Side-chain edits in a nanobody against adenylosuccinate lyase

The target is adenylosuccinate lyase from Rhodobacterales: MFMRKMAQSTELTHGMAQRLGYDLAEATQRNPEGQAIAFRAAVMRCTQCRQQEDCKQLQACNDRLDQAPDYCRNTWL

The starting nanobody and first baseline, numbered sequentially along its chain: QVQLQESGGGLVQAGGSLRLSCTTSGFTFSIDVISWFRQAPGEEREFVGAILLILGFTDYADSVKGRFTISRDNAKNTFYLQMNSLKTEDTAVYYCAAFSVTITLSGTPILASYWGQGTQVTVSS

Computed backbone of the complex, before any changes:
């Protein structure tokens, strides 16, 4: 259960950033240590989300999003 | 080399207490989660509890909630599992695990896990 939660949180965090149009490769290349810290924190906040299944469905149905859903605990800057 | 080493296992009577230790070494990167798992003979490895180091939250399996506590030595790379009110059903090999999340220069996430060798806990009636 817990390992599955970590994996899903990592996938949802990454998938949301992609759908919002954040270029994670460029951001990481510009500031590798800072972006790694930000990404780790985002994944940990995602583990605390009560609506991961809703997030998963939203991402499955949408290749792009203008904004994160209201329940998302992450800022996407 | 990255290592996790459990210690503190042994034989204890039901109702007793035992404290396990997990010492981490050789990590050149941040650990995000320290977790405890257990495995009894013929069973799958079962989640016991975790501490999320960035946020400071702990989480426990329902079967141990209220009896087991995870803590950290602030001055050291040592994590503890305090086990109280032990039952014969708690008999297992206990493992600590470390989880780390990062993102590569290509923008790809990596989730890595590292495991200790385990320490035997035996609870007699």
């Amino acid at each position: 259960m817990f390992m599955r939660k970590m994996a899903q949180s990592t996938e949802l965090t990454h998938g949301m950033a992609q759908r919002l149009g954040y270029d994670l490769a460029e951001a990481t290349q510009r500031n590798p240590e800072g972006q790694a810290i930000a990404f780790r924190a985002a994944v940990m906040r995602c583990t605390q989300c009560r609506q991961q299944e809703d997030c998963k469905q939203l991402q499955a149905c949408n290749d792009r999003l203008d904004q994160a859903p209201d329940y998302c605990r992450n800022t996407w800057l | 080399q990255v290592q996790l080493q459990e210690s503190g296992g042994g034989l204890v009577q039901a109702g007793g207490s035992l404290r396990l230790s997990c010492t981490t070494s050789g990590f050149t990167f941040s650990i995000d989660v320290i977790s405890w798992f257990r495995q009894a003979p013929g069973e799958e490895r079962e989640f016991v509890g975790a501490i999320l180091l960035i946020l400071g939250f702990t989480d426990y399996a329902d079967s141990v909630k209220g009896r087991f506590t995870i803590s950290r030595d602030n001055a050291k790379n040592t994590f503890y599992l305090q086990m109280n009110s032990l039952k014969t059903e708690d008999t297992a090999v206990y493992y600590c695990a470390a989880f780390s999340v990062t993102i590569t220069l290509s923008g790809t996430p990596i989730l890595a896990s590292y495991w200790g060798q385990g320490t035997q806990v035996t609870v007699s009636s």

All structures and outcomes described here are computed predictions, plausible but untested by experiment.

Against the baseline, the Thr102→Asp variant ties on predicted affinity. Either side chain at this CDR3 position only grazes the target's Ala36 and Phe39, which may be why the added charge matters little. A tie leaves the baseline unchanged, so Thr102 stays.

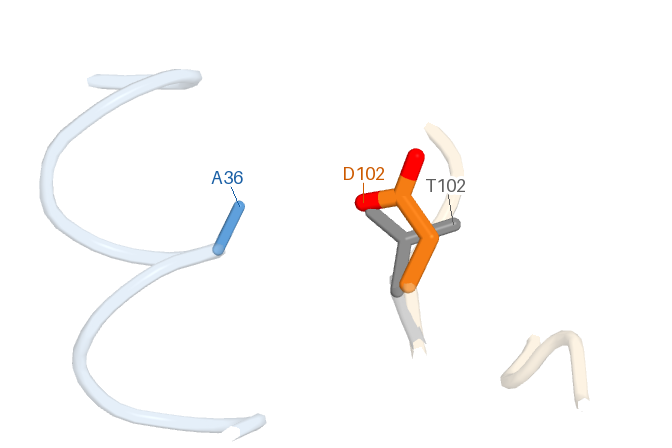
Thr102→Asp beside target Ala36, with the old side chain in gray, the new one in orange and the target residue in blue. Dashes in these pictures mark polar contacts in a single prediction; a bond that most other predictions lack is treated as absent in the text.

If Gly107→Ala is engineered into CDR3, the target is expected to find the nanobody a looser partner. The backbone hydrogen bond to target His14 survives, and the new methyl group meets target Leu24 and Ala25. However, binder Ile103 loses target Gln35, and binder Leu105 no longer rests against target Gln29. The extra bulk probably unsettles the loop, and Gly107 stays.

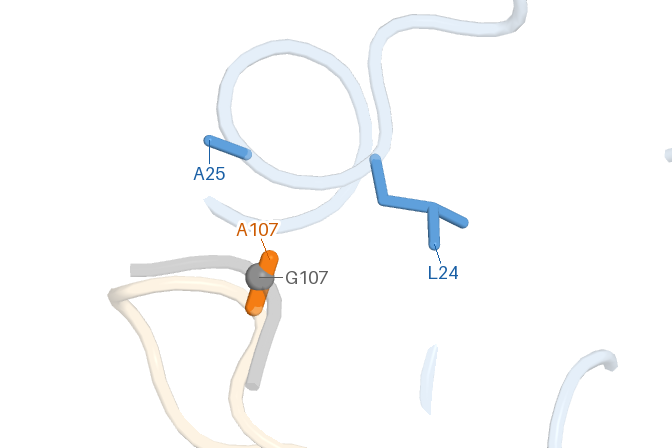
Gly107→Ala, with target Leu24 and Ala25.

With Leu52→Tyr in CDR2, predicted binding comes out stronger than for the baseline. Leucine touches target Phe2 and Met44, whereas tyrosine lies against Met44 and Thr47. Binder Ser35 and Phe37 now contact target Phe2, and binder Val33 reaches target Met44. The benefit may therefore come from better seating of the whole patch as well as from the ring itself. Tyr52 enters the baseline.

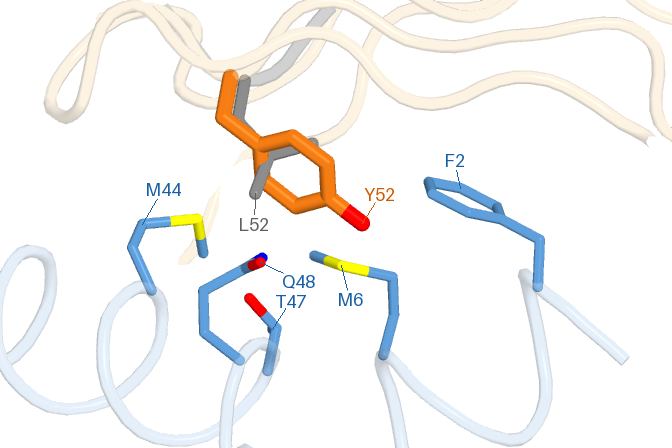
Leu52→Tyr, with target Phe2, Met6, Met44, Thr47 and Gln48.

With Leu105→Met present in CDR3, the binder's modelled hold stays about the same. Both flexible, nonpolar side chains cover target Thr28, Gln29 and Pro32, and both residues make a backbone hydrogen bond to Gln29. The patch seems to accept either shape, and the baseline keeps leucine.

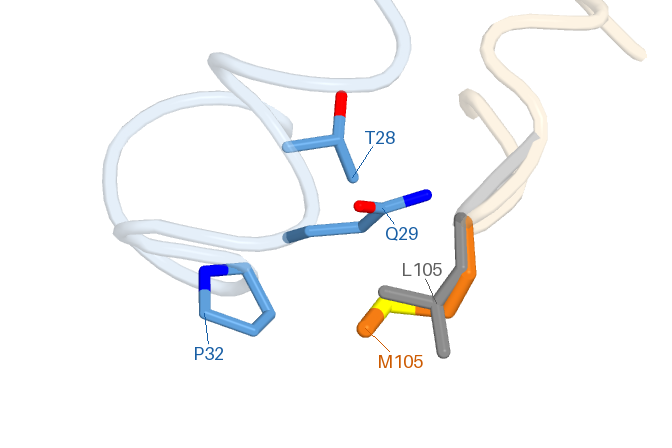
Leu105→Met, with target Thr28, Gln29 and Pro32.

The CDR1 variant Asp32→Tyr loses to the baseline on predicted affinity. Tyrosine still touches target Arg40 and Met44 and adds Met6, but it cannot make aspartate's salt bridge to Arg40. Binder Tyr52, Ile54 and Leu55 also shed contacts. Added nonpolar surface appears to be a poor trade for the charge pair.

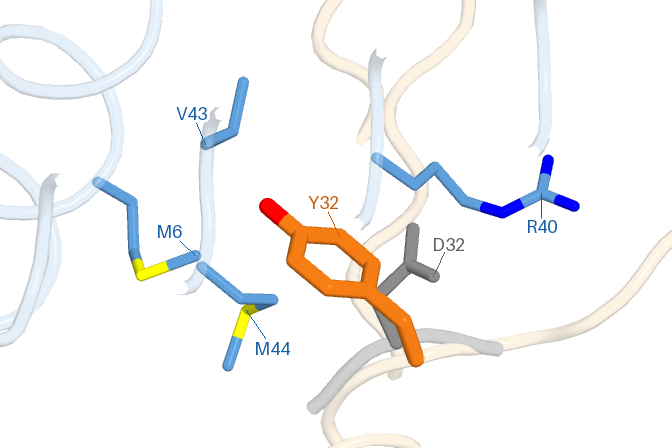
Asp32→Tyr, with target Met6, Arg40, Val43 and Met44.

Building Gly107→Val into CDR3 is predicted to give the target a looser partner. Like alanine, valine keeps the bond to target His14 and reaches Leu24 and Ala25. Its neighbours again pay: binder Ile103 leaves target Leu24, and binder Leu105 loses both target Thr28 and the hydrogen bond to Gln29. This suggests that the loop fits best with no side chain here.

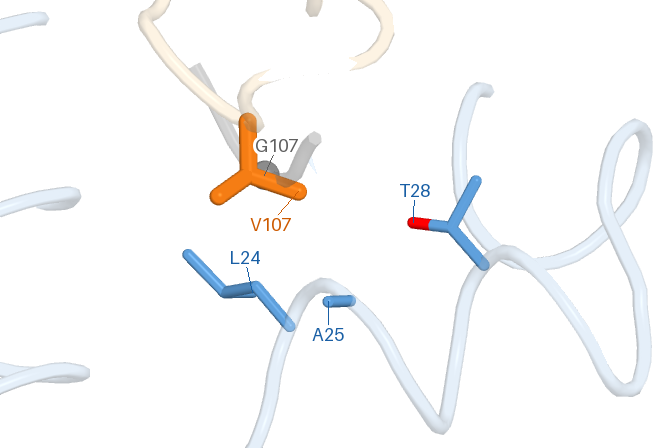
Gly107→Val, with target Leu24, Ala25 and Thr28.

With Pro109→Asn in CDR3, computed binding comes out weaker than for the baseline. Asparagine retains proline's contacts with target Thr10, His14 and Phe39 and adds a hydrogen bond to Glu11, so the contacts do not explain the loss. Possibly proline's ring steadies the loop, or the polar amide is costly to remove from water.

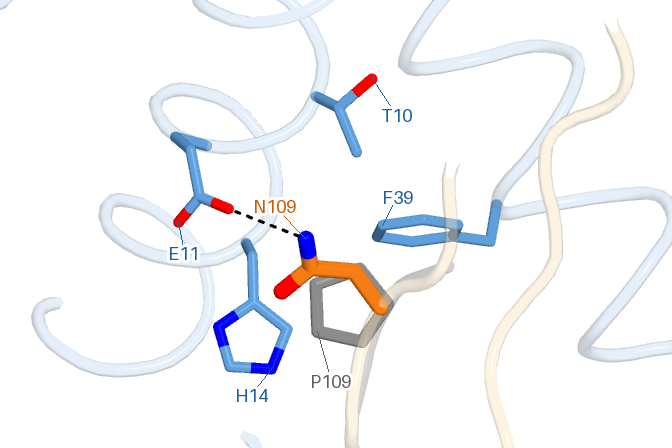
Pro109→Asn, with target Thr10, Glu11, His14 and Phe39.

Once Thr102→Leu is present, the binder's hold is expected to loosen. Threonine brushes target Ala36 and Phe39, while leucine finds no lasting partner. Binder Val33 also loses target Phe2, and binder Leu105 loses its packing against target Thr28 and Gln29. Since aspartate is tolerated, this CDR3 position may prefer a small polar residue and influence the interface indirectly.

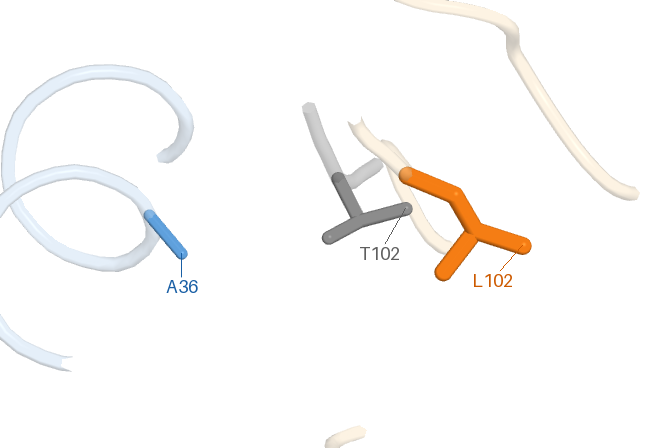
Thr102→Leu, with target Ala36.

Against the baseline, Asp32→Glu ties on modelled affinity. The longer acid preserves the salt bridge to target Arg40 and the contact with Met44, while nearby binder residues gain some contacts and lose others. Negative charge seems to matter more than exact length. Asp32 remains.

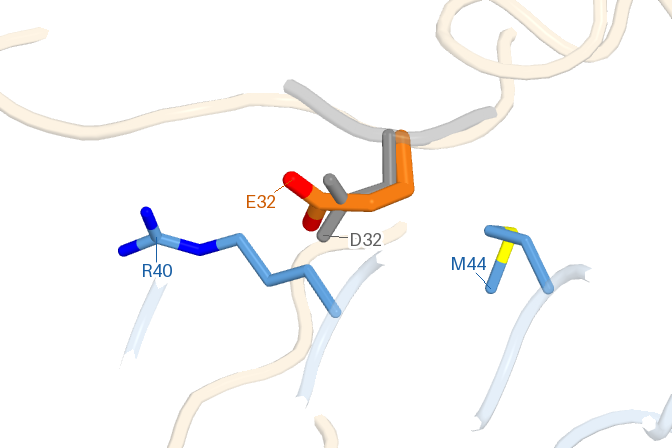
Asp32→Glu, with target Arg40 and Met44.

If Phe99→Trp is introduced into CDR3, the target is predicted to gain a tighter partner. Both rings sit against target Phe2 and Met3. Elsewhere, binder Leu55 trades target Arg45 for Gln48, and binder Tyr52 and Ile54 lose target Met44 and Ala41, respectively. These shifts offer no clear explanation, but the larger indole may cover the nonpolar patch more fully. Trp99 joins Tyr52 in the baseline.

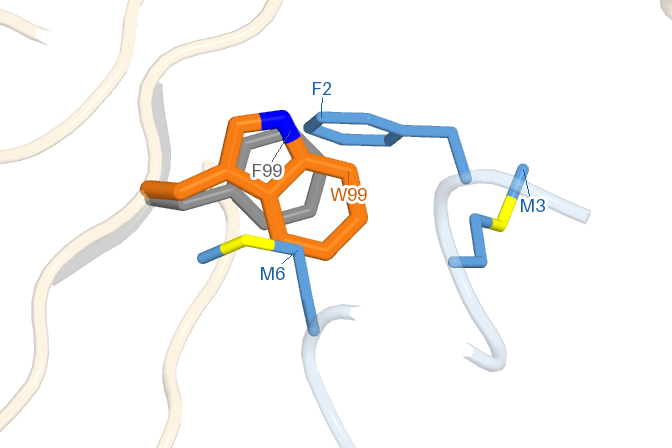
Phe99→Trp, with target Phe2, Met3 and Met6.

With Tyr52→Met, predicted binding is weaker than for the baseline. Tyrosine rests on target Thr47, whereas methionine only skims Met44, Thr47 and Gln48. Binder Trp99 gains target Met6, but binder Ile54 and Leu55 lose target Met44 and Gln48, respectively. A rigid ring may brace CDR2 against this helix better than a flexible chain does.

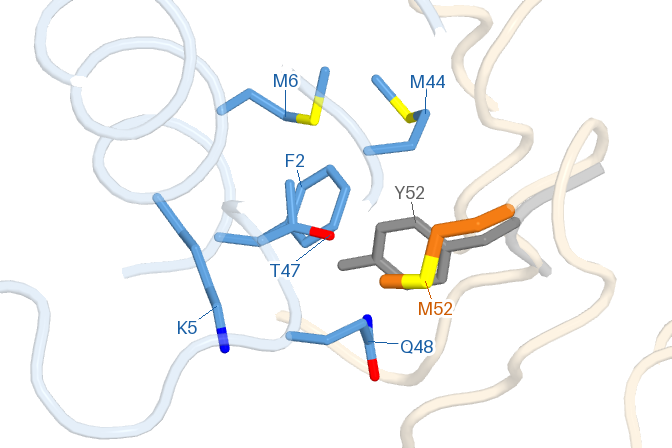
Tyr52→Met, with target residues including Phe2, Met44, Thr47 and Gln48.

With Ser30→Tyr in place in CDR1, the binder's computed hold is essentially unchanged. Serine makes a hydrogen bond to target Arg40, and tyrosine instead leans against that residue. One interaction plausibly compensates for the other, and Ser30 is retained.

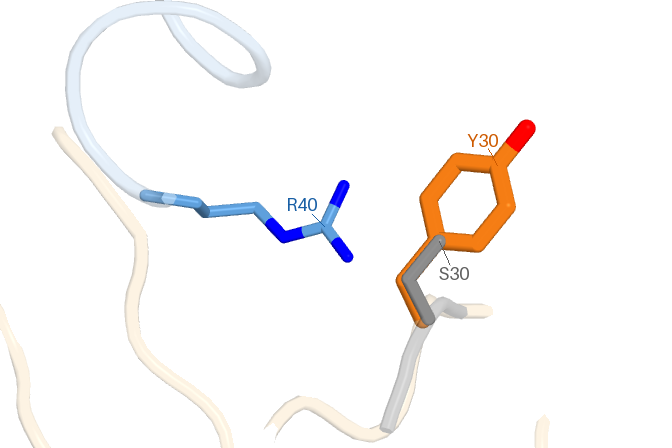
Ser30→Tyr, with target Arg40.

The Asp32→Lys variant loses heavily to the baseline on predicted affinity. The salt bridge disappears, and lysine makes only glancing contact with target Arg40 and Met44. Binder Ile54 and Leu55 lose those same residues, respectively. A positive charge beside arginine probably replaces attraction with repulsion, which would explain a larger penalty than for neutral tyrosine.

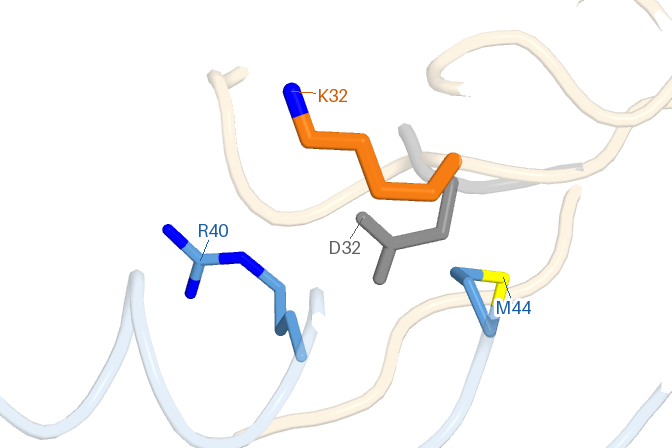
Asp32→Lys, with target Arg40 and Met44.

Engineering Val101→Pro into CDR3 is expected to make the nanobody a looser partner. Valine lies against target Phe39 and Val43; proline keeps Val43 but exchanges Phe39 for Met6 and Met44. Binder Tyr52, Ile54 and Pro109 lose target Thr47, Arg40 and Thr10, respectively. Proline restricts the backbone, so it may distort the fit well beyond its own position.

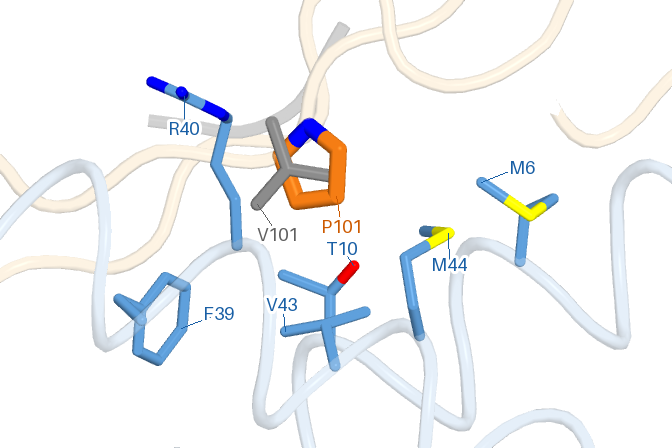
Val101→Pro, with target residues including Met6, Phe39, Val43 and Met44.

With the reversion Tyr52→Leu, modelled binding comes out far weaker than for the baseline. Leucine contacts target Phe2 in place of Thr47. Binder Asp59 also picks up Phe2, but the contacts that arrived with tyrosine vanish: binder Val33 with target Met44, and binder Ser35 and Phe37 with target Phe2. This reversal supports the idea that tyrosine helps seat the surrounding patch.

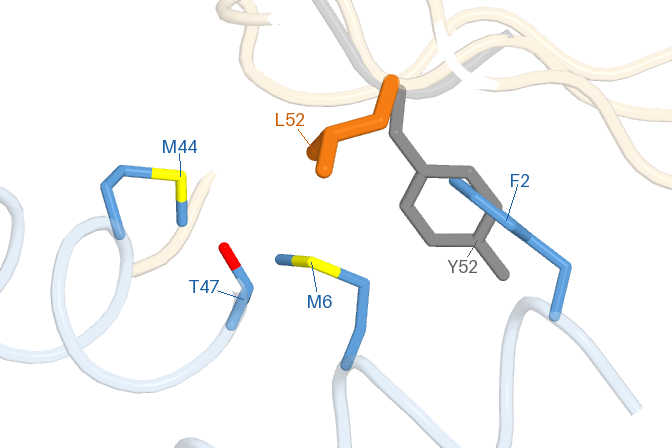
Tyr52→Leu, with the old binder superimposed on the new pose beside target Phe2, Met6, Met44 and Thr47.

When Phe29→Ser is present in CDR1, the binder's predicted grip holds steady. Phenylalanine has no persistent contact with the target, and serine scarcely reaches target Arg40. The ring apparently contributes little to the interface, and the baseline keeps Phe29.

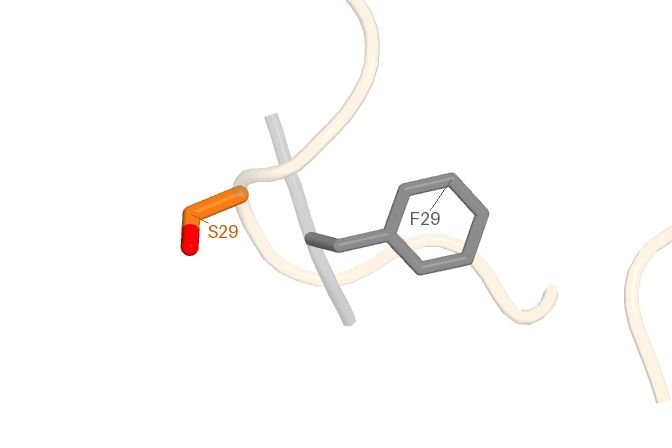
Phe29→Ser, with no target residue near enough to be drawn.

Against the baseline, the CDR3 variant Ile103→Ala loses by a wide margin on computed affinity. Isoleucine spans target Leu24, Gln35 and Phe39, while alanine just brushes Phe39. Binder Leu105 also loses its hydrogen bond to target Gln29, and the CDR2 contacts rearrange. Shortening the side chain probably empties a largely nonpolar niche that anchors the loop.

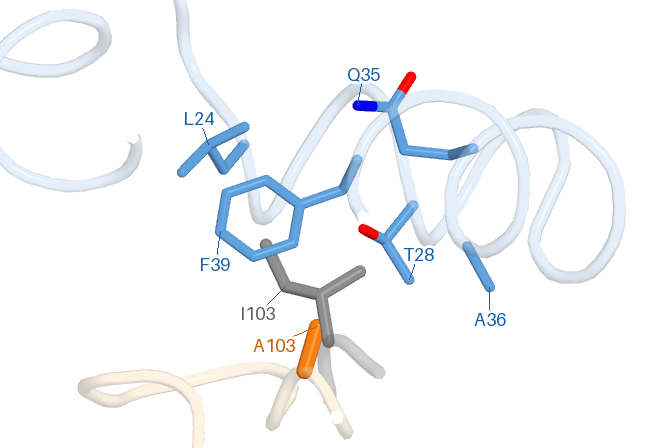
Ile103→Ala, with target Leu24, Thr28, Gln35, Ala36 and Phe39.

If Phe57→Leu is built into CDR2, the target is predicted to find the nanobody a tighter partner. Both side chains rest on target Gln48, so the contacts leave the gain unexplained. The smaller leucine may simply fit more comfortably there. Leu57 is carried into the baseline.

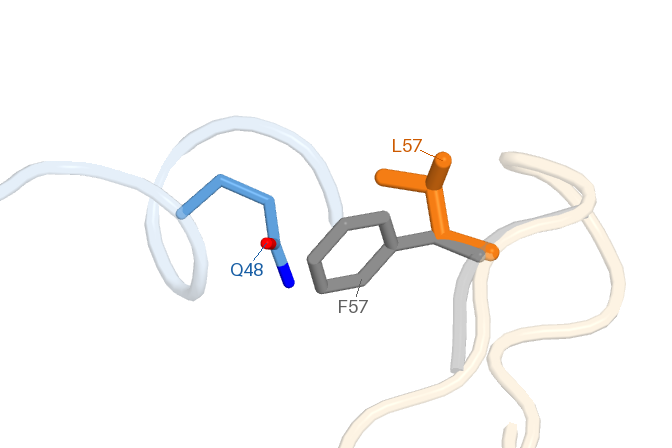
Phe57→Leu, with target Gln48.

With Asp32→Asn, predicted binding comes out weaker than for the baseline. The amide keeps contact with target Arg40 and Met44 but forms no salt bridge. Binder Ser30 loses its hydrogen bond to target Arg40, while the backbone of binder Val101 gains one. Because asparagine is nearly the size of aspartate, the comparison points to charge as the useful feature.

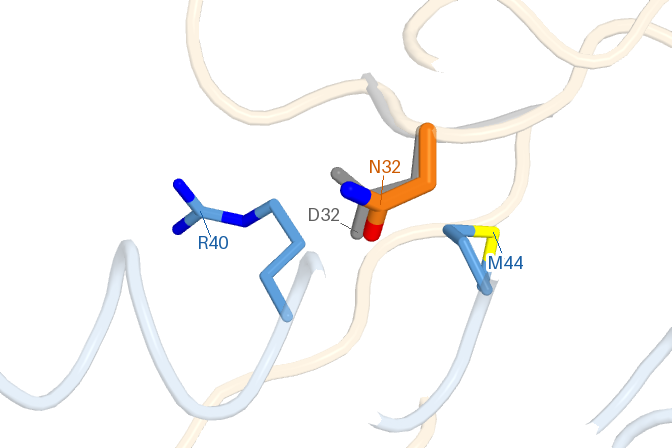
Asp32→Asn, with target Arg40 and Met44.

The best design overall carries Leu52→Tyr, Phe99→Trp and Phe57→Leu. It is predicted to bind far better than the starting nanobody, and its interface is modelled with confidence.

Its sequence is: QVQLQESGGGLVQAGGSLRLSCTTSGFTFSIDVISWFRQAPGEEREFVGAIYLILGLTDYADSVKGRFTISRDNAKNTFYLQMNSLKTEDTAVYYCAAWSVTITLSGTPILASYWGQGTQVTVSS

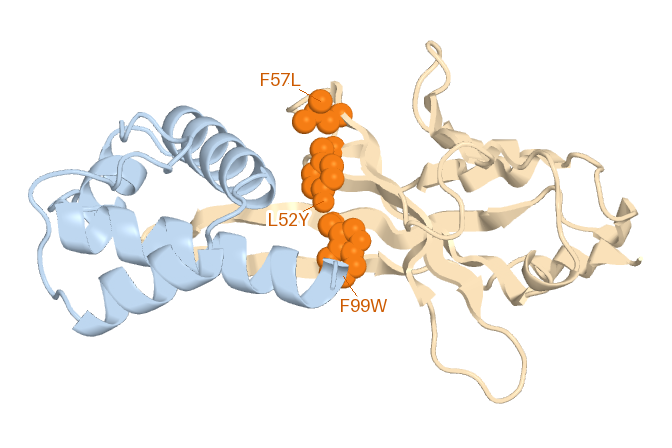
The whole final complex, with the target in pale blue, the binder in pale orange and the side chains that differ from the start as orange spheres.

The predictions favor a largely nonpolar binder surface laid across the target's helices, together with an acid at binder position 32 to pair with target Arg40. Aspartate or glutamate serves there; the neutral replacements fare worse, and lysine much worse. Around target Phe2, Met3 and Met6, the favored design places tryptophan at 99 among binder Val33, Phe37, Phe47 and Trp115, which are not themselves varied. Along the helix bearing target Met44, Thr47 and Gln48, the predictions prefer tyrosine at 52 and leucine at 57, flanking binder Ile54 and Leu55.

In the binder's CDR3, they favor valine at 101, the nonpolar bulk of isoleucine at 103, leucine or methionine at 105, glycine at 107 and proline at 109. Binder positions 29 and 30 tolerate the edits tried. The predictions argue against leucine or methionine at 52, proline at 101, leucine at 102, trimming 103, enlarging 107 and asparagine at 109. More generally, they caution against a new contact that comes at the expense of those made by neighbouring residues.